User: Let's work through a nanobody against the SlmA-like C-terminal domain of a nucleoid occlusion factor from a Gammaproteobacteria bacterium. How does the starting design sit? Residues are numbered sequentially along each chain.
Target sequence: MTRPRSTTRKFKQIFSKIEFQIKQNLQKYEQQTKKKLALPSASSANLLLAFVEGGIQQFVRSGFTEKPSQRISDQAAFLTRSLLK
Starting binder sequence: QVQLQESGGGLVQAGGSLRLSCAASGSTDGIYYMGWYRQAPGKLRELVAAIVFTGITRYADSVKGRFTISRDNAKNTVYLQMNSLKAEDTAVYYCNALAFLRGRFYNYWGQGTQVTVSS

This is the structural model for those sequences.
């Protein structure tokens, strides 16, 4: 049967905070450099959020052993750089 | 940058209790995981207890029923309540935080606090 809704809403709220952080960083980049992103800002933020959520979910499913910072940091950096050109 | 400040370590008799605290400061909005690890002389660092931002916790089998991790989200602080302490719990305890900041995943450690359980 269904899980309690409070857990689902808390989980969704934290990813909204991560998405806000990403959007702020993308806005700051465009304002400071006068360059446009490789994708529109909403699409760019959604792409990075999906990658971040996936990395964190893989870590949780591993039982806290496959830390994203050790395993996928270069992938995150690559995606971010690709959006900033 | 995230800084972790640990407190609450010390010397305690077997059967006693201690409460460790780890306060996170700096760029804390991206923290999604905090936990306690320990390392005894001649042993590898091991997970003791951890909590993710959803409230899900995990414990090492050796501490289940004796240790409780909790988090004060408003203060970005995690606590480890350690009850029924044993000599085998003697170790340096390290706070760990994982964060996603400015497009990257980061892994932060505290300096460690000594817990010594005397028989």
């Amino acid at each position: 049967m269904t899980r309690p809704r409070s857990t689902t809403r808390k989980f969704k709220q934290i990813f909204s905070k991560i998405e806000f952080q990403i959007k702020q960083n993308l806005q700051k980049y465009e304002q400071q450099t006068k360059k446009k992103l490789a994708l529109p800002s909403a699409s760019s933020a959604n792409l990075l959020l999906a990658f971040v959520e996936g990395g964190i979910q893989q870590f949780v499913r591993s039982g806290f052993t496959e830390k994203p910072s050790q395993r996928i940091s270069d992938q995150a950096a690559f995606l971010t750089r690709s959006l900033l050109k | 940058q995230v800084q972790l400040q640990e407190s609450g370590g010390g010397l305690v008799q077997a059967g006693g209790s201690l409460r460790l605290s780890c306060a996170a400061s700096g760029s804390t909005d991206g923290i999604y995981y905090m936990g306690w690890y320990r390392q005894a002389p001649g042993k590898l660092r091991e997970l003791v207890a951890a909590i993710v931002f959803t409230g899900i916790t995990r414990y090492a089998d050796s501490v289940k029923g004796r240790f409780t991790i909790s988090r004060d989200n408003a203060k970005n602080t995690v606590y480890l309540q350690m009850n029924s302490l044993k000599a085998e719990d003697t170790a340096v305890y390290y706070c760990n935080a994982l964060a996603f900041l400015r497009g990257r995943f980061y892994n932060y450690w505290g300096q460690g606090t000594q817990v010594t359980v005397s028989s």

Model: Structures and outcomes here are all computed; nothing has been measured. In the model, the binder covers a largely greasy, helical surface. From CDR1, binder Tyr32 and Tyr33 meet target Phe59, with Tyr33 also on Phe64. From CDR2, Phe53 reaches target Phe11 and Ile14, while Ala50, Val52 and Arg58 gather around Phe64. From CDR3, Asn96 hydrogen-bonds to target Lys67, Leu98 lies on Phe59, and Phe100 and Phe105 both touch Val52. This design is the first reference. Each mutant alters the current reference, and replaces it only by scoring above it.

User: Start in CDR3, with asparagine 96 to glycine. How does that mutant compare?

Model: It scores far below the reference. Asn96 hydrogen-bonds to target Lys67, and glycine has no side chain to do the same. The model finds no reliable placement for the mutant, so the lost polar partner is a likely reason, not a demonstrated one.

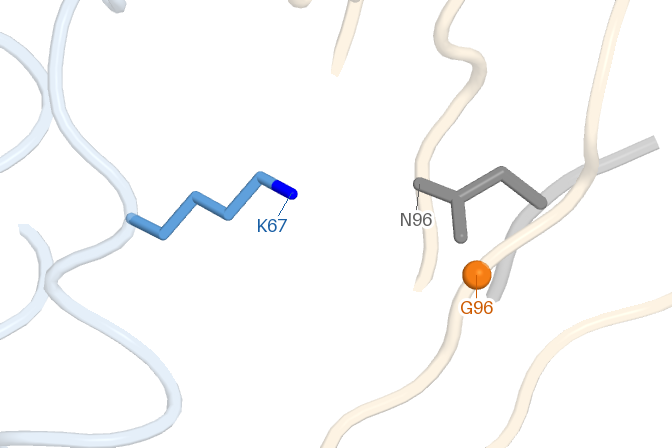
Asparagine 96 to glycine beside target Lys67, with the old side chain in gray, the new residue in orange and the target in blue. In every panel, a dashed line is a polar contact in that particular model; the discussion ignores those that don't recur across predictions.

User: Now CDR2: arginine 58 to serine, a much shorter polar residue. Where does it land?

Model: This mutant is far inferior by the score. Arg58 rests against target Gly63 and Phe64. Serine is probably too short to cover them, though without a trustworthy pose its own contacts can't be read.

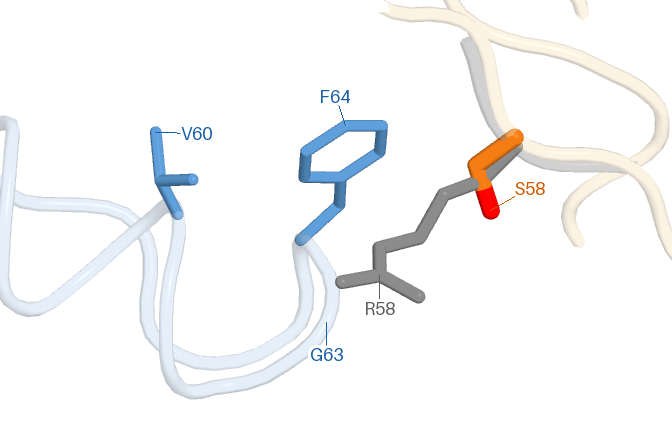
Arginine 58 to serine, laid onto the earlier design's pose, near target Val60, Gly63 and Phe64.

User: In CDR1, take tyrosine 33 to isoleucine, which stays hydrophobic but gives up the ring.

Model: By the score, the change is far inferior. Tyr33 sits on two target aromatics, Phe59 and Phe64. Isoleucine is greasy enough but not aromatic, which may be what this spot misses. The model does not settle on a dependable pose.

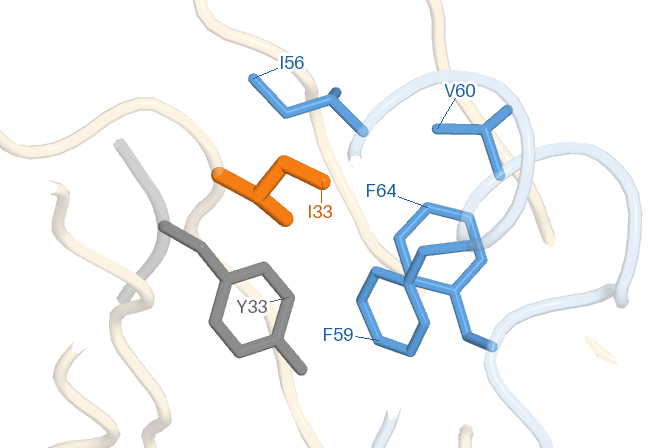
Tyrosine 33 to isoleucine, with target Ile56, Phe59, Val60 and Phe64 drawn.

User: Back to CDR2, with arginine 58 to isoleucine. Does a greasy side chain suit the position?

Model: Not in this prediction: the mutant scores far below the reference. Arg58 lies along target Gly63 and Phe64, yet a hydrophobic replacement leaves the model without a convincing pose. Serine failed here too, so the position may call for both length and charge.

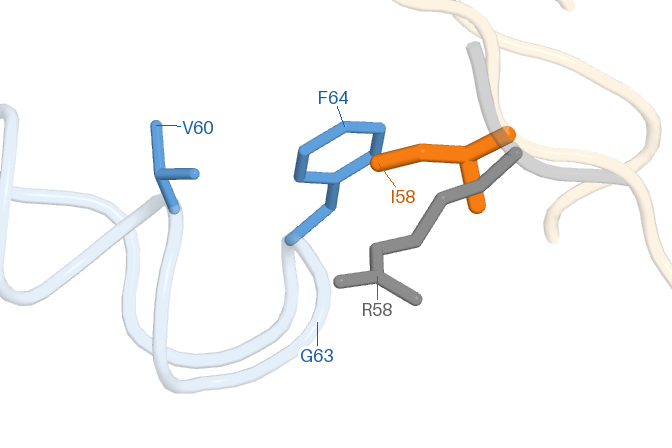
Arginine 58 to isoleucine, laid onto the earlier design's pose, near target Val60, Gly63 and Phe64.

User: Late in CDR3, what about asparagine 107 to tryptophan, a small polar side chain exchanged for a large aromatic one?

Model: That mutant scores below the reference. Asn107 only grazes target Lys67 and Ser69, so little contact is at stake. Tryptophan's bulk may crowd this edge, but the modelled placement is too uncertain to confirm it.

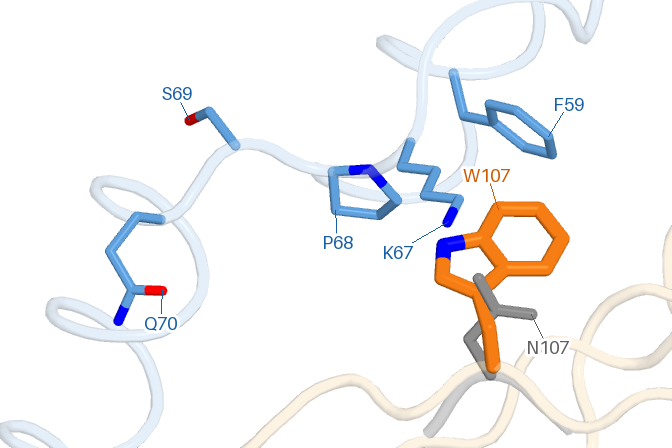
Asparagine 107 to tryptophan, with target Phe59, Lys67, Pro68, Ser69 and Gln70 drawn.

User: Return to CDR1 for tyrosine 33 to histidine, which keeps a ring, though a smaller and more polar one.

Model: The score puts it far below. The reference Tyr33 still covers target Phe59 and Phe64, and the histidine mutant has no pose worth trusting. With isoleucine also far inferior, the pattern suggests a need for a large ring with a greasy face.

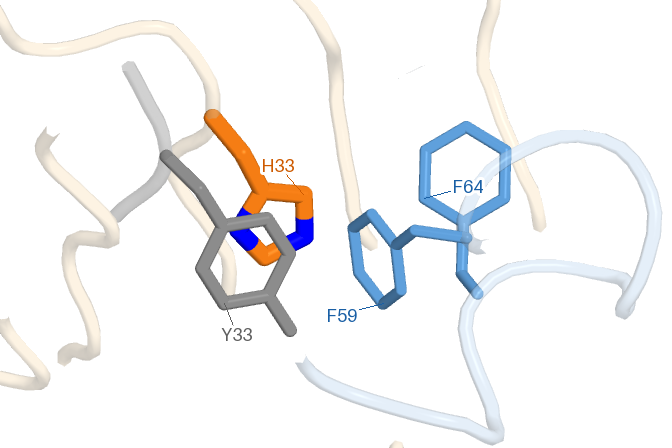
Tyrosine 33 to histidine beside target Phe59 and Phe64.

User: In CDR2, isoleucine 56 to valine trims just one carbon. What does the model make of it?

Model: The mutant is inferior by the score. Both Ile56 and Val56 make only a light contact with target Phe64, so the listed contacts don't explain the drop. Valine's smaller greasy surface is one possible contributor.

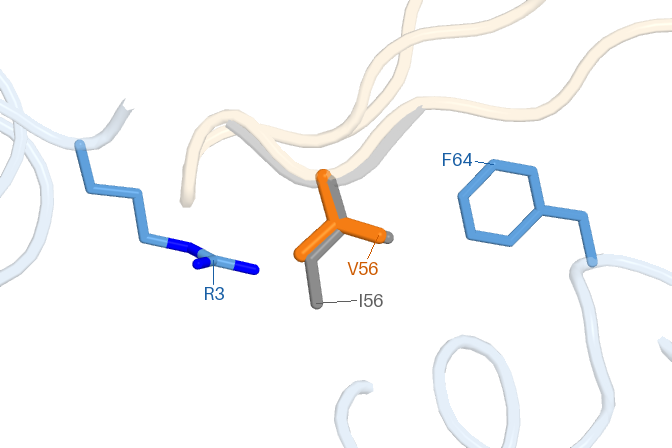
Isoleucine 56 to valine, the old binder laid onto the new pose, with target Arg3 and Phe64 drawn.

User: Next, aspartate 29 to glycine in CDR1, which removes a charged side chain.

Model: It scores far below the reference. Asp29 holds no steady contact with the target in this reference, so no lost contact accounts for the result. Glycine may make the loop too flexible, but the mutant's uncertain pose leaves that open.

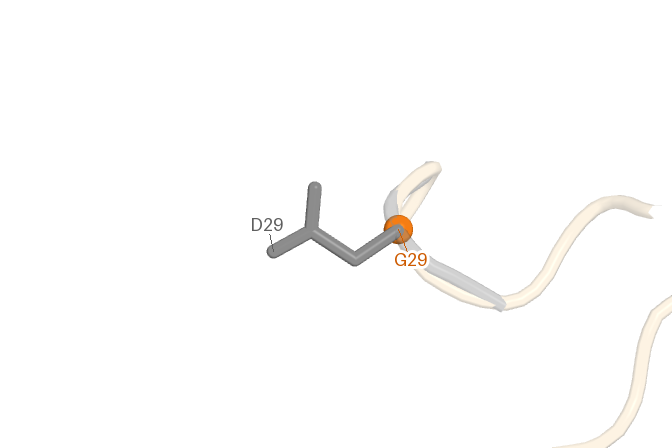
Aspartate 29 to glycine, laid onto the earlier design's pose, with no target residue close enough to be drawn.

User: At position 58 again, arginine 58 to histidine. It keeps some polarity in a shorter, ringed side chain.

Model: Histidine is far inferior by the score. Arg58 still has target Gly63 and Phe64 beneath it, and the model can't place the mutant with confidence. Histidine is shorter, stiffer and usually less charged than arginine, any of which could count against it.

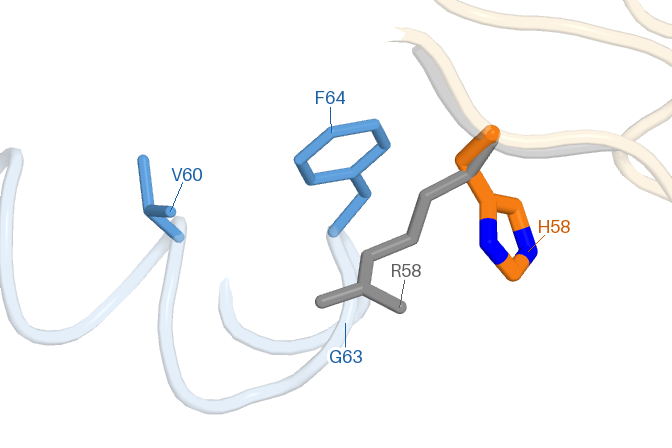
Arginine 58 to histidine, laid onto the earlier design's pose, near target Val60, Gly63 and Phe64.

User: And arginine 58 to lysine, at the same CDR2 position?

Model: This one scores above the reference, so Lys58 is carried forward. Arg58 touches target Gly63 and Phe64; Lys58 stays on Phe64 while its side chain hydrogen-bonds to the backbone of Gly63. Lysine keeps the length and positive charge, which probably helps it fill the same role.

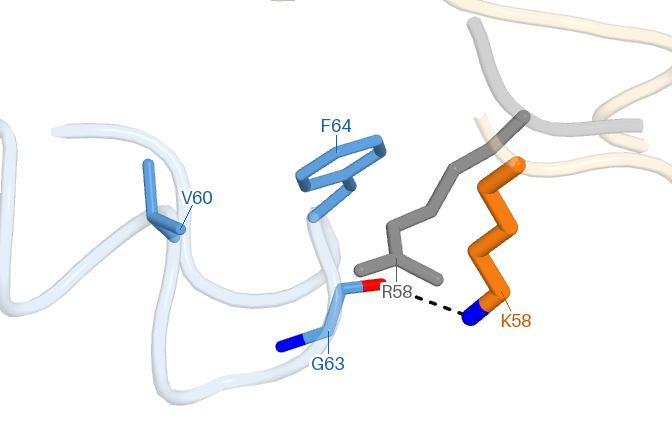
Arginine 58 to lysine, with target Val60, Gly63 and Phe64 drawn.

User: With Lys58 in place, try threonine 54 to serine, also in CDR2. It removes one methyl group.

Model: The mutant is superior by the score, and Ser54 joins the reference. Both side chains rest on target Phe11, and the binder's framework Asn73 loses its contact with target Lys10. None of this explains the gain; perhaps the smaller residue simply fits more easily.

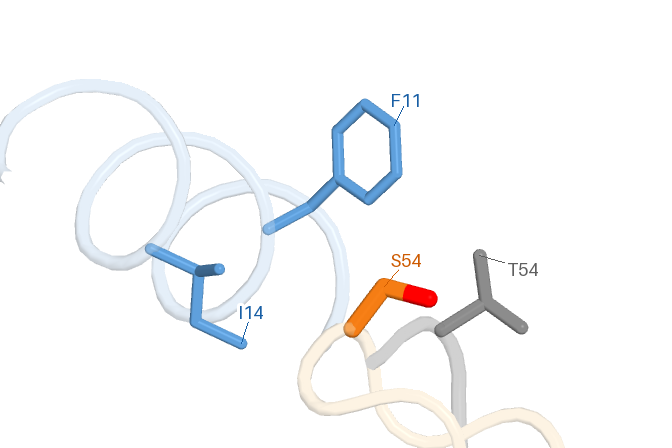
Threonine 54 to serine, with target Phe11 and Ile14 drawn.

User: In CDR3, phenylalanine 100 to proline exchanges a large aromatic side chain for a small, rigid one.

Model: That scores far below the reference. Phe100 is set against target Ile22 and Val52, a greasy pairing. Proline offers much less surface for them, a likely reason for the fall, although no firm pose exists to show what it touches.

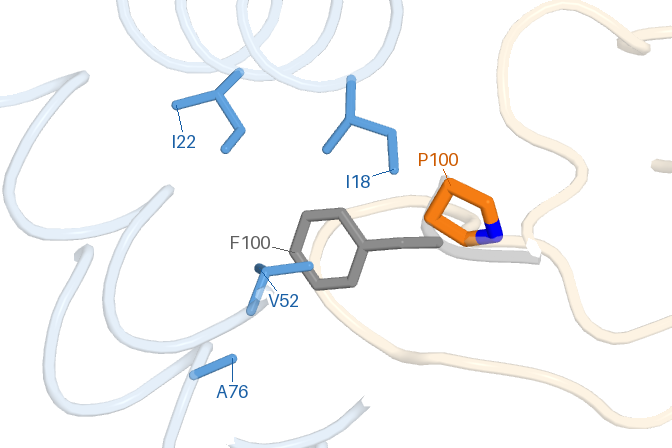
Phenylalanine 100 to proline, laid onto the earlier design's pose, with target Ile18, Ile22, Val52 and Ala76 drawn.

User: Now lysine 58 to tyrosine in CDR2, which is sizeable and able to hydrogen-bond, but uncharged.

Model: Tyrosine is far inferior by the score. Lys58 lies over target Gly63 and Phe64, whereas the tyrosine mutant gets no reliable placement. An aromatic partner for Phe64 sounds reasonable, but the missing positive charge and flexibility may matter more.

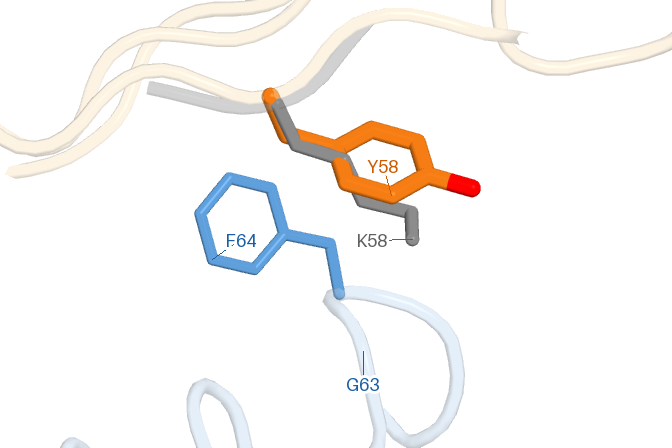
Lysine 58 to tyrosine, laid onto the earlier design's pose, beside target Gly63 and Phe64.

User: Then glycine 103 to aspartate, which puts a negative charge into CDR3.

Model: It scores above the reference, and Asp103 is kept. Gly103 merely brushes target Asn25, Ser73, Ala76 and Ala77. Asp103 hydrogen-bonds to target Tyr29 and touches Ala77 and Thr80. Elsewhere, binder Tyr37 gains a hydrogen bond to Lys67, Phe100 gains one from its backbone to Gln21, and Arg102 meets Asn25, while Arg104 loses its bond to Gln70. The new polar side chain plausibly helps, but its share can't be separated from those shifts.

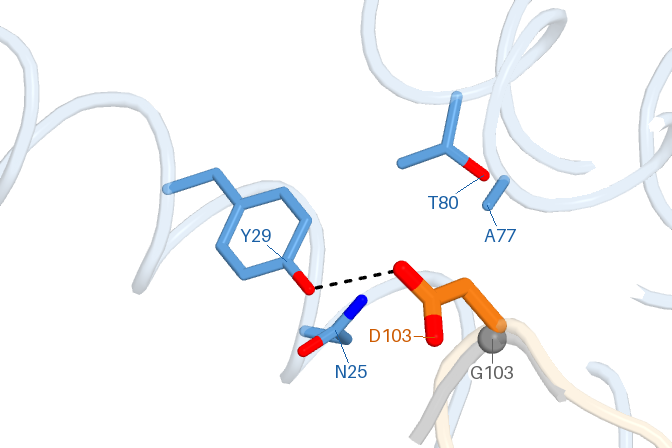
Glycine 103 to aspartate, with target Asn25, Tyr29, Ala77 and Thr80 drawn.

User: From that reference, valine 52 to isoleucine in CDR2 adds one carbon.

Model: The two are level by the score, so Val52 stays. Val52 touches target Val60 and Phe64, and Ile52 adds Phe59. Meanwhile Lys58 gives up its hydrogen bond to the Gly63 backbone and simply rests against that residue. The extra greasy contact and the lost bond may offset each other.

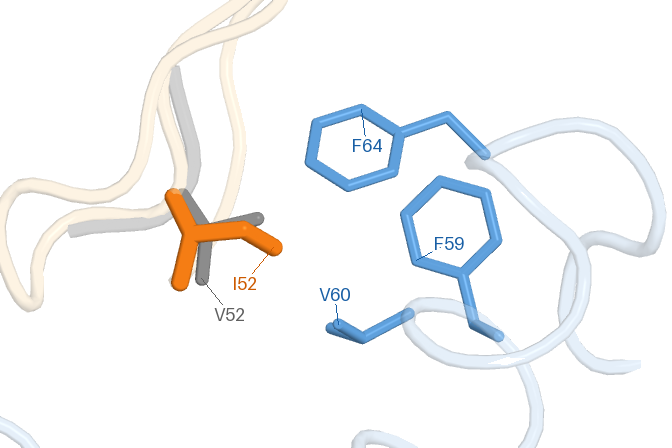
Valine 52 to isoleucine, with target Phe59, Val60 and Phe64 drawn.

User: In CDR3, leucine 98 to isoleucine keeps the size and greasiness but moves the branch.

Model: The mutant scores far below the reference. Yet Ile98 keeps Leu98's contacts with target Phe59 and Lys67 and adds Pro68. Val52 loses Val60, and Lys58 again loses its bond to Gly63, a loss that came with no change in score in the previous mutant. The contacts don't explain so large a drop; the different side-chain shape may matter.

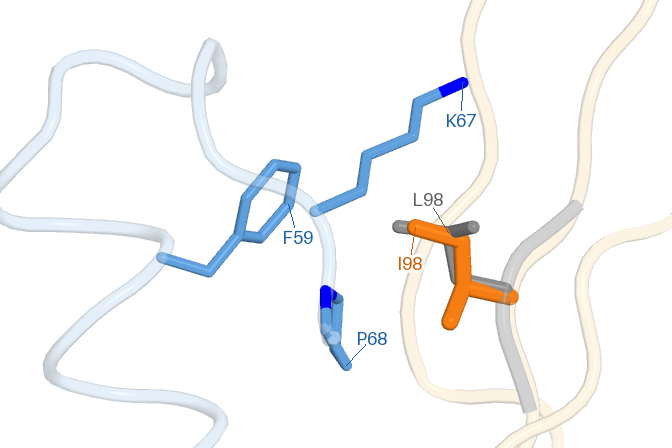
Leucine 98 to isoleucine, with target Phe59, Lys67 and Pro68 drawn.

User: And serine 54 to threonine, restoring the starting residue beside Lys58 and Asp103?

Model: It matches the reference by the score, so Ser54 remains. Thr54 keeps target Phe11 and adds Phe15, while Lys58 once more exchanges its Gly63 hydrogen bond for plain contact. The added methyl brings more greasy contact, perhaps balanced by that loss.

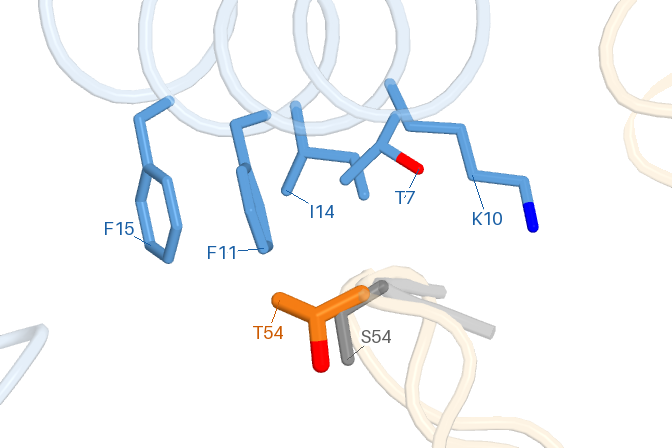
Serine 54 to threonine, with target Thr7, Lys10, Phe11, Ile14 and Phe15 drawn.

User: Which design stands as the overall best?

Model: The one carrying Lys58, Ser54 and Asp103. It is far superior to the starting design by the score, and its modelled interface is confident, though whether it really binds is unknown.
Final binder sequence: QVQLQESGGGLVQAGGSLRLSCAASGSTDGIYYMGWYRQAPGKLRELVAAIVFSGITKYADSVKGRFTISRDNAKNTVYLQMNSLKAEDTAVYYCNALAFLRDRFYNYWGQGTQVTVSS

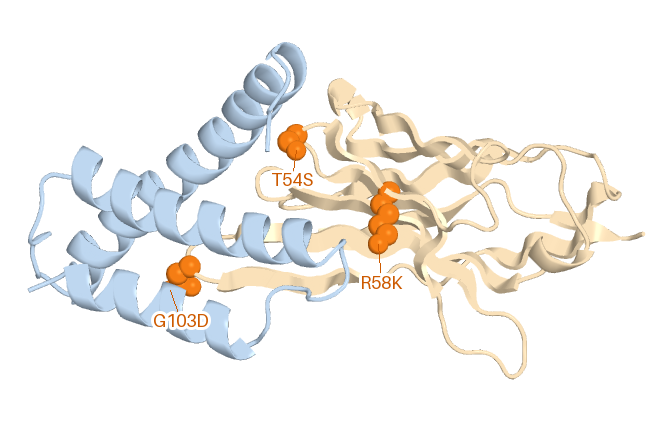
The whole final complex, target in pale blue and binder in pale orange, with the side chains that differ from the start as orange spheres.

User: So what does this target want from a binder?

Model: The predictions favor greasy and aromatic side chains over the target's hydrophobic helices, with polar groups placed at particular points. At 33, they favor tyrosine over target Phe59 and Phe64; isoleucine and histidine both fall far short. At 100, phenylalanine suits Ile22 and Val52, and proline does not. Leucine is favored at 98, even though isoleucine keeps its contacts.

Position 58, by Gly63 and Phe64, favors a long, flexible, positively charged side chain, lysine above arginine. Serine, isoleucine, histidine and tyrosine are all best avoided. Asn96, bonded to Lys67, should not become glycine. Asp103, near Tyr29, is favored over glycine, though neighboring contacts moved with it.

Some positions are more tolerant or less clear. Valine and isoleucine score alike at 52. At 54, serine gained over threonine once, but the reverse change made no difference later, so either small residue looks acceptable. Isoleucine is preferred to valine at 56 for reasons the contacts don't show. The predictions also disfavor glycine at 29 and bulky tryptophan at 107. Phe105, against Val52, Pro68 and Ile72, and Arg104, in a salt bridge with Asp74, look useful in the final model, but no change tests either one.